# Designing a minibinder against an anti-sigma factor antagonist

The target is an anti-sigma factor antagonist from Dactylosporangium, or possibly one domain of it.

Target sequence: MRITVRQEAGHTVIAVAGEIDIATAPRLQDAAYQALLDGASSLVIDLAETGFVDSSGLRVMVNVLKRVAAAPAGSLHIVRPAPSVMKVFELTRLDATFSMIDSVSAFPPIQAEDRERRP

The starting binder, a helical protein of 79 residues: SNEEEEEKILEFRVDRLDKLNDELLAYADEVIRNKGKITKEELFKKMKEIYSKQGFNIDNQEQLSYLYKMIRRRRRRRQ

Folding the sequences together gives this model.
């Protein structure tokens, strides 16, 4: 598993290449929590290059969602993985829970004042 | 609160996947114990049965192959 963190249009993007399972999921959680500690308000977990996700990976994504939801201006979006990987989200109905997007480039940029205006 | 209830529902959904996989493993172990082996067709039939009880209808080989991969990885970790 390879994790890269970048800034794109005001979003903090955590891209995951490879497989998310019990051996690798803690690294994803650590990267996401560190981004939030560093002041990220719009977090994107990019699964476009992710070939596998199990319950450990889903639990991390739920944990990150809970942490973001506790922040007044926080948001979490998921760039969709391949249709085969989407099956585990659908099985758990988490595909309806997470805000899924096709790509970061299709997602509007965030201005600094907009980060503070979430209800 | 509603937020705490929603969080518990999400956790339950993830835990449910683990339980379905455990149920399938137990079935496979029982069939192997009784018949010496389990066929792919027997395993896939049971997968469809277990997951349909939760409202998920497995209707293509990609879905089955993904679930099969999850089961194999889970079984390896138990050994």
């Amino acid at each position: 598993m390879r994790i890269t963190v970048r800034q794109e249009a005001g979003h903090t993007v955590i891209a995951v290449a490879g497989e998310i399972d019990i051996a690798t999921a803690p690294r994803l959680q650590d990267a996401a929590y560190q981004a939030l500690l560093d002041g990220a308000s719009s977090l994107v977990i990019d699964l476009a290059e992710t070939g596998f996700v199990d319950s450990s990976g889903l639990r991390v994504m739920v944990n990150v969602l809970k942490r973001v939801a506790a922040a007044p201006a926080g948001s979490l979006h998921i760039v969709r993985p391949a249709p085969s990987v989407m099956k585990v989200f659908e099985l758990t109905r988490l595909d309806a829970t997470f805000s899924m997007i096709d790509s970061v480039s299709a997602f509007p940029p965030i201005q600094a004042e907009d980060r503070e205006r979430r209800p | 609160s509603n937020e705490e209830e929603e969080e518990k529902i999400l956790e339950f959904r993830v835990d449910r996947l683990d339980k379905l996989n455990d149920e399938l493993l137990a079935y496979a172990d029982e069939v192997i114990r009784n018949k010496g082996k389990i066929t792919k067709e027997e395993l896939f039939k049971k997968m469809k049965e277990i997951y349909s009880k939760q409202g998920f209808n497995i209707d293509n080989q990609e879905q089955l192959s993904y679930l099969y991969k999850m089961i194999r990885r889970r079984r390896r970790r138990r050994q």

The site on the target spans helices and loops. It offers hydrophobic side chains, including Phe52, Val62, Val88 and Leu91, among acidic Glu19, Asp21 and Asp54 and basic Arg59, Lys66, Lys87 and Arg93.

Nothing here is measured: the structures are predicted, and each effect on binding is a computed judgment of the modelled interface. Every mutant is made by replacing binder residues in the incumbent, the best design so far.

1. What happens when we change Arg16 to Lys? Predicted binding stays about the same. Neither side chain, in the binder's second helix, makes steady contact with the target, and both carry a positive charge, so the interface has little reason to notice. The starting design remains the incumbent.

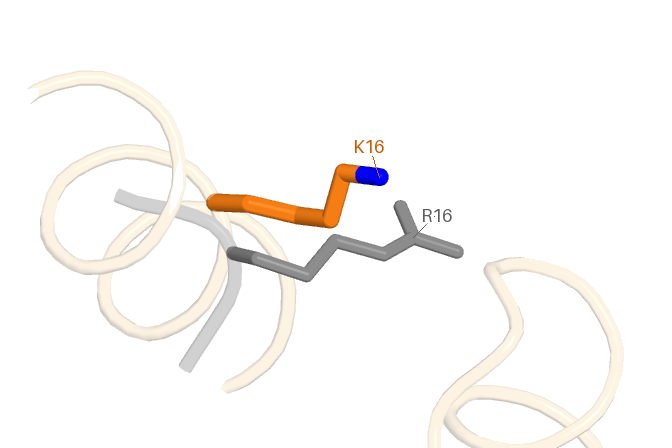
Arg16 to Lys, with the old side chain gray and the new one orange; target residues, blue in these close-ups, are too distant to appear here. The close-ups each come from a single predicted structure, whose polar contacts are dashed; the discussion ignores those that don't recur across predictions.

2. What about Phe12 to Glu, Asp15 to Glu and Met70 to Ile together? This mutant is expected to help, and becomes the incumbent. In the fourth helix, Ile70 keeps methionine's contact with target Phe52 and trades Val88 for Asp54. Position 12 has no steady contact either way, while Glu15 gives up a salt bridge to target Arg59. Other contacts go too, including binder Asp18's bridge to that arginine, but binder Arg13 gains hydrogen bonds to the target backbone at Leu91 and Thr92. These may offset the losses, though no single replacement can take the credit.

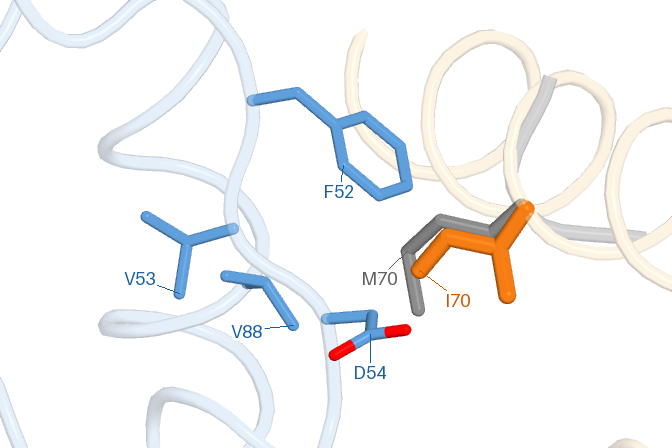
Met70 to Ile beside target Phe52, Val53, Asp54 and Val88.

3. Does shortening Glu62 to Asp matter? It does: the replacement is expected to hurt, and is dropped. This fourth-helix residue still touches target Lys87 but loses its salt bridge there, and binder Gln63 loses contact with the same lysine. Aspartate probably holds the charge too close to the backbone to pair well.

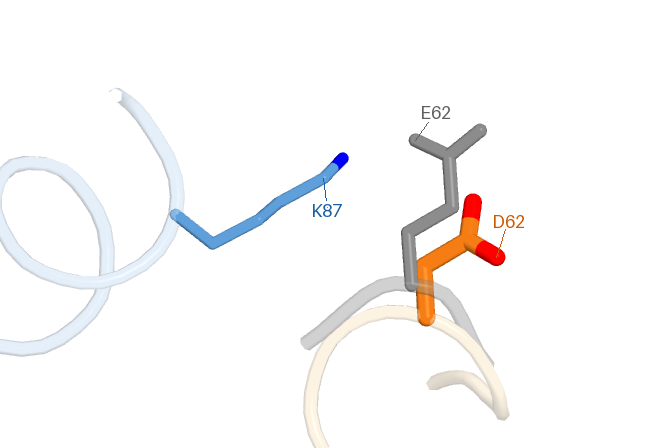
Glu62 to Asp beside target Lys87.

4. Suppose we exchange aromatic rings, Tyr66 to His? The exchange is predicted to hurt, so tyrosine stays. From the fourth helix, it lies against target Phe52, Ser84, Val85, Lys87 and Val88 and hydrogen-bonds to the backbone of Val53. Histidine keeps that bond but no longer reaches Ser84 or Lys87, suggesting that the larger ring's coverage matters in its own right.

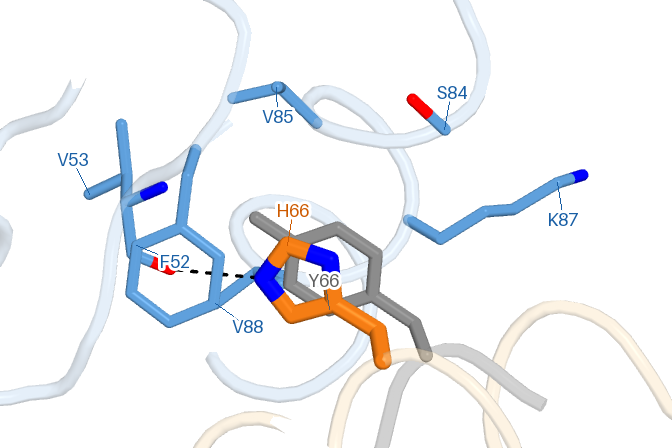
Tyr66 to His among target Phe52, Val53, Ser84, Val85, Lys87 and Val88.

5. How do Leu10 to Arg, Glu62 to Ser and Lys69 to Arg fare? Together they are expected to hurt, and the incumbent stands. Arg10, in the second helix, loses leucine's contact with target Val62. Ser62 offers target Lys87 a hydrogen bond in place of a salt bridge, while Arg69 still rests on target Phe52. Either the charge on a hydrophobic patch or the lost ion pair could be responsible.

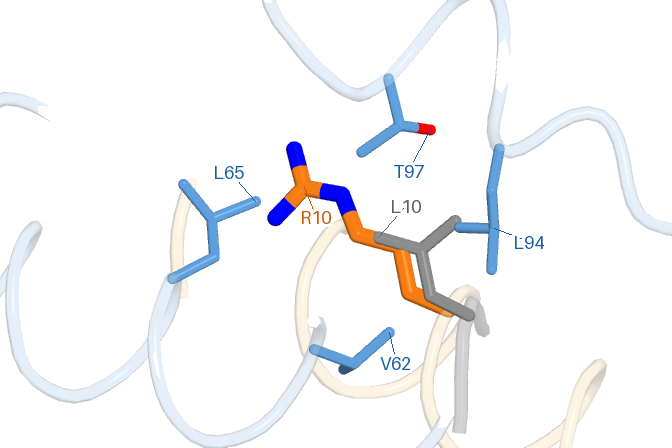
Leu10 to Arg near target Val62, Leu65, Leu94 and Thr97.

6. What follows from Leu10 to Ile, Asp18 to Ile and Tyr66 to Val? We expect them to hurt badly, and none is kept. Val66 retains target Lys87 and Val88 but loses Phe52, Ser84, Val85 and the backbone bond to Val53. Ile18 cannot make aspartate's hydrogen bond to target Ser55, and Ile10 lets go of target Val62. The histidine mutant makes the missing tyrosine a likely contributor, though its share is unknown.

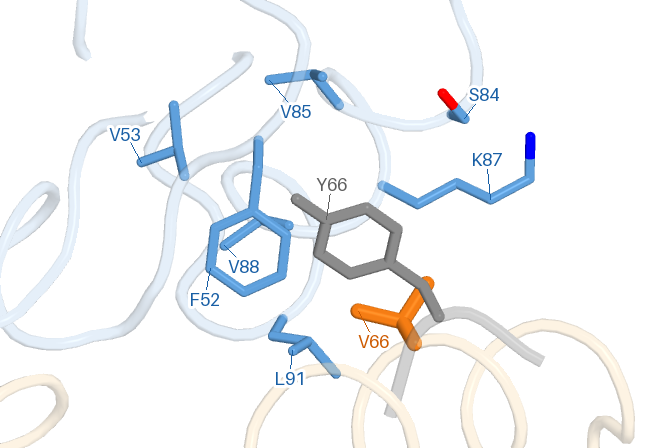
Tyr66 to Val with target residues including Phe52, Val53, Lys87 and Val88.

7. And if we try Glu7 to Tyr, Arg13 to Tyr and Phe56 to Ile? This set is expected to hurt and is left behind. Tyr7 adds target Leu65 and Ala69 to its contact with Lys66. However, Tyr13 lacks arginine's hydrogen bonds to the target backbone, and Ile56 only grazes target Leu91, where the loop's phenylalanine covered both Leu91 and Thr92. The added contacts apparently do not repay the losses.

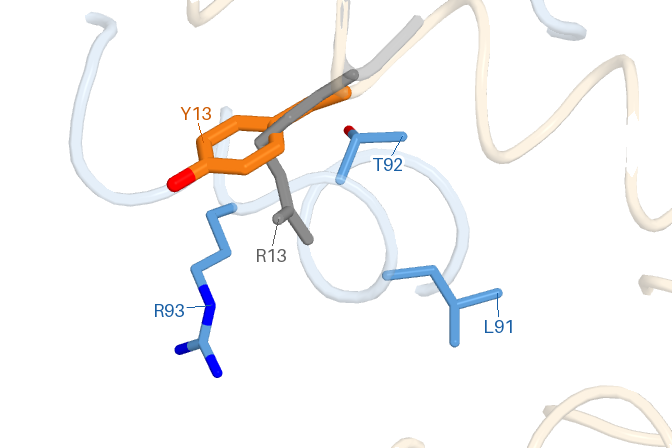
Arg13 to Tyr beside target Leu91, Thr92 and Arg93.

8. Where do Asp18 to Glu, Glu62 to Asn and Arg77 to Phe take us? They are predicted to hurt severely, so the incumbent holds. Previously, Asp18 hydrogen-bonded to target Ser55, Glu62 paired with target Lys87, and Arg77 brushed target Ile22. The mutant cannot be placed reliably on the target, so blaming the extra length at 18 or the lost charges is conjecture.

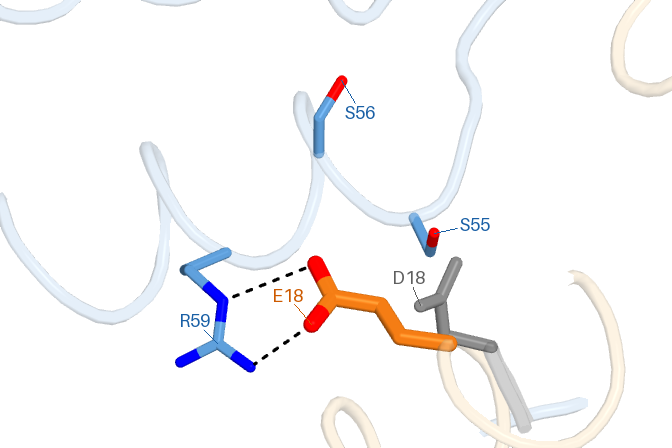
Asp18 to Glu near target Ser55, Ser56 and Arg59.

9. What do Glu5 to Leu, Lys8 to Met and Asp59 to Glu do? They are expected to help, and all pass into a new incumbent. Position 5 lies in the first helix and the others in loops, and none touches the target steadily before or after in this comparison. Binder Arg13 even loses its bond to the backbone of target Leu91. The contacts do not explain the gain.

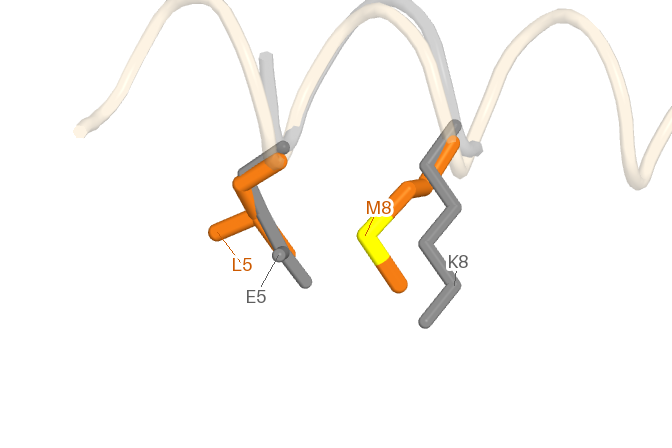
Glu5 to Leu and Lys8 to Met, with no target residue near enough to draw.

10. How does the design respond to changing Ile9 to Ser? The replacement is expected to help, and we carry it forward. Neither residue at this loop position has a lasting target contact. A small polar side chain may suit the loop better, but the interface offers no explanation.

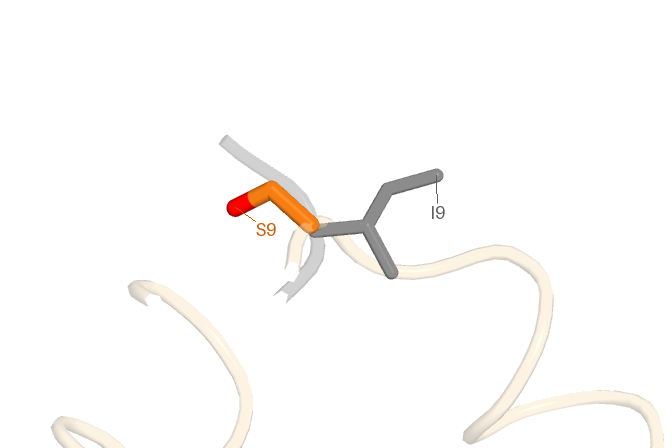
Ile9 to Ser, with no target residue close enough to show.

11. What if we change Leu10 to Met? No real change in binding is expected, and leucine stays. Methionine keeps target Val62 and Thr97 and adds Leu65 and Leu94. The patch seems to accept either hydrophobic side chain, and touching more residues does not automatically improve a design.

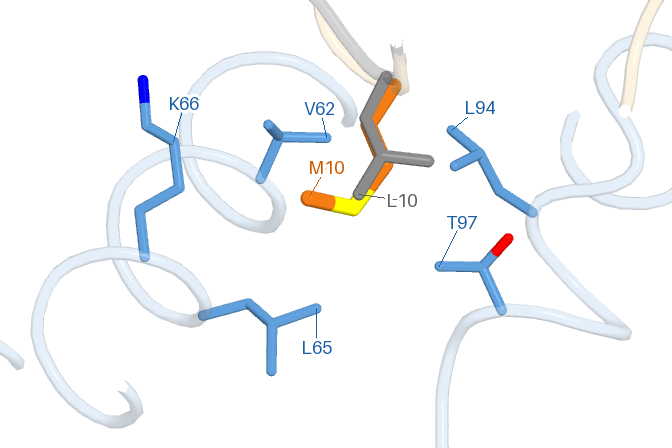
Leu10 to Met among target Val62, Leu65, Lys66, Leu94 and Thr97.

12. What comes of Tyr51 to Met, in the third helix? It is expected to hurt, so we keep tyrosine. Tyr51 has no steady target contact in the incumbent, whereas methionine just reaches target Leu91. Binder Phe56 loses target Thr92, although contacts appear elsewhere. Perhaps tyrosine supports the loop carrying Phe56, but the contacts leave the cause open.

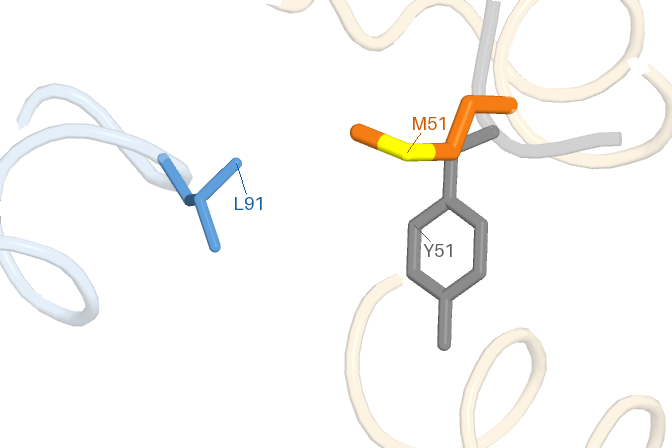
Tyr51 to Met beside target Leu91.

13. Does adding a charge, Ala26 to Glu, make a difference? It is expected neither to help nor to hurt. This second-helix position makes no steady target contact with either side chain, which probably explains the indifference. The incumbent keeps alanine.

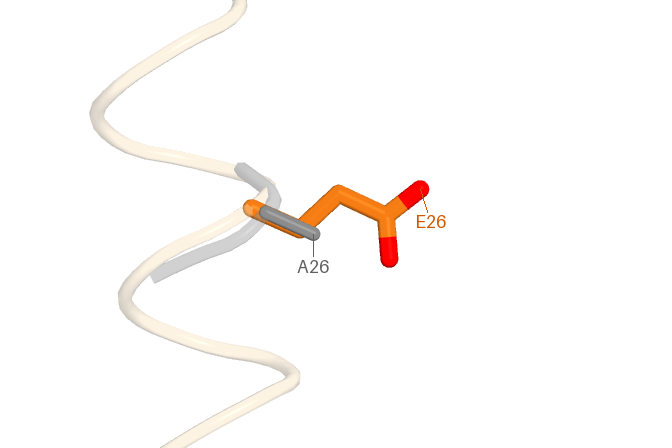
Ala26 to Glu, with no target residue within drawing distance.

14. How about Gln63 to Lys, in the fourth helix? Predicted binding is essentially unchanged, and glutamine remains. Lysine keeps the contact with target Lys87 and extends to Glu90 and Leu91, without forming a salt bridge of its own. Any benefit may be cancelled by bringing like charges together.

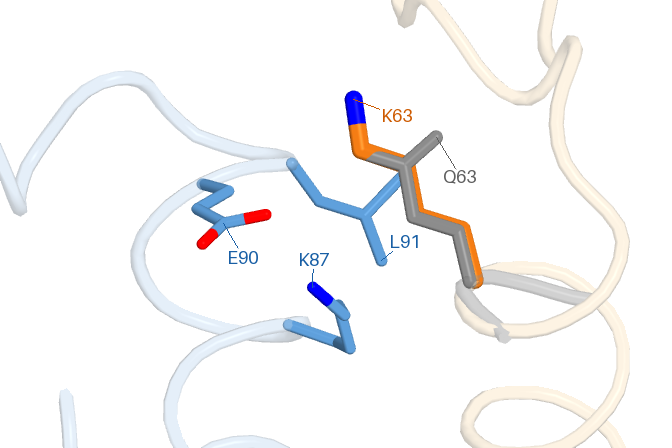
Gln63 to Lys near target Lys87, Glu90 and Leu91.

15. What should we expect from Val14 to Ala, Asn60 to Gln and Arg73 to Lys? The prediction is that they hurt greatly, and they are discarded. In the incumbent, Val14 nestles against target Ser55, Leu58 and Arg59, while Asn60 only skims target Lys87. Arg73 lies on target Phe52 and forms salt bridges with Glu19 and Asp21. Alanine would fill less space, and lysine lacks arginine's broad charged group, but with no dependable model of this complex, both explanations are tentative.

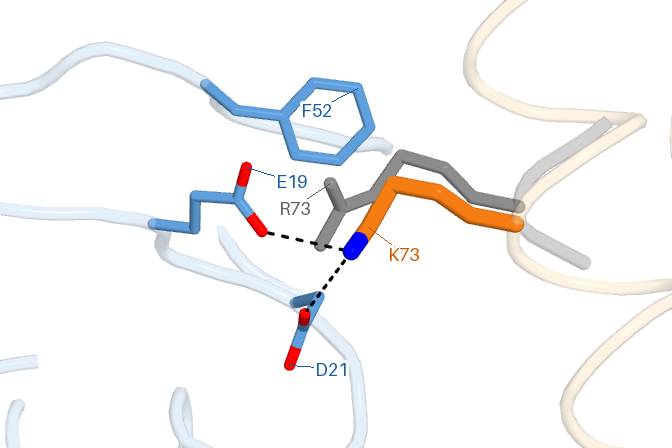
Arg73 to Lys beside target Glu19, Asp21 and Phe52.

16. What is the effect of Leu5 to Glu, Lys69 to Gln and Ile70 to Lys? This mutant is expected to hurt a great deal and is not adopted. In the present incumbent, Leu5 does touch target Thr92 and Arg93. Lys69 and Ile70 both meet target Phe52, with Ile70 also against target Asp54. Putting charges in place of hydrophobic side chains may spoil this packing, but the mutant's placement is too uncertain to tell.

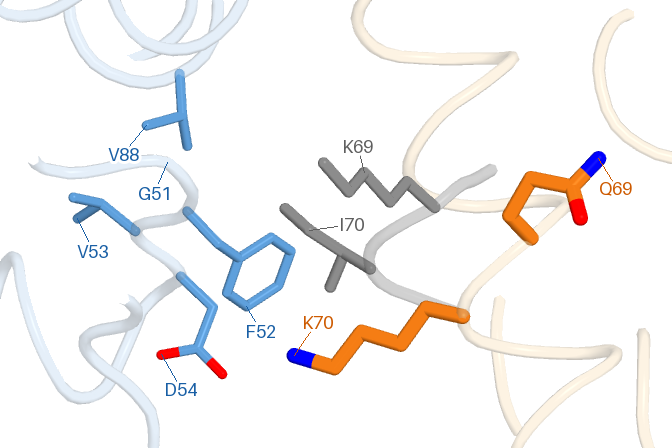
Ile70 to Lys and Lys69 to Gln, laid onto the incumbent's pose near target Gly51, Phe52, Val53, Asp54 and Val88.

The best design overall is mutant 10, which is predicted to bind far better than the start. It carries Glu5 to Leu, Lys8 to Met, Ile9 to Ser, Phe12 to Glu, Asp15 to Glu, Asp59 to Glu and Met70 to Ile.

Final sequence: SNEELEEMSLEERVERLDKLNDELLAYADEVIRNKGKITKEELFKKMKEIYSKQGFNIENQEQLSYLYKIIRRRRRRRQ

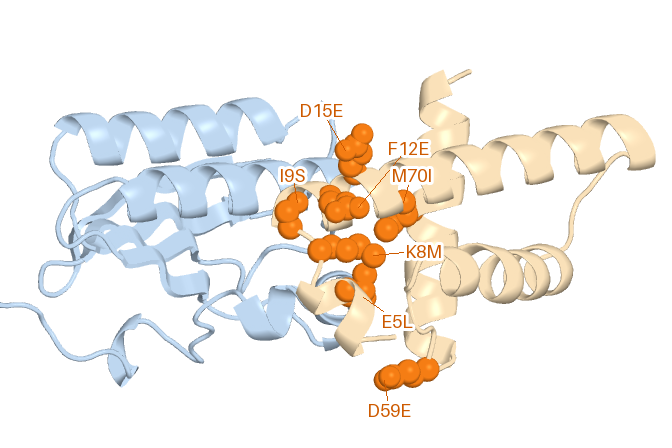
The final complex, with the target pale blue, the binder pale orange and side chains that differ from the start as orange spheres.

So what does this target want from a binder? Along the binder's fourth helix, the predictions favor a large aromatic at 66, where tyrosine covers the surface around target Phe52 and Val88 and bonds to the backbone of Val53. At 62, glutamate is preferred to aspartate beside target Lys87. A hydrophobic residue at 70 and an arginine at 73, facing target Glu19 and Asp21, also appear favored, though that evidence comes from combined replacements.

With the same caution, the second helix appears best served by valine at 14, arginine at 13 to reach the target backbone, and aspartate at 18 for target Ser55 and Arg59. Phenylalanine at 56 covers target Leu91 and Thr92, and either leucine or methionine at 10 suits target Val62.

The predictions discourage shrinking binder Tyr66, shortening Glu62 or exchanging Tyr51 for methionine, and, less certainly, putting charges at 10 or 70. They also favor some changes outside the contact surface, such as serine at 9, while extra contacts alone do not ensure stronger predicted binding.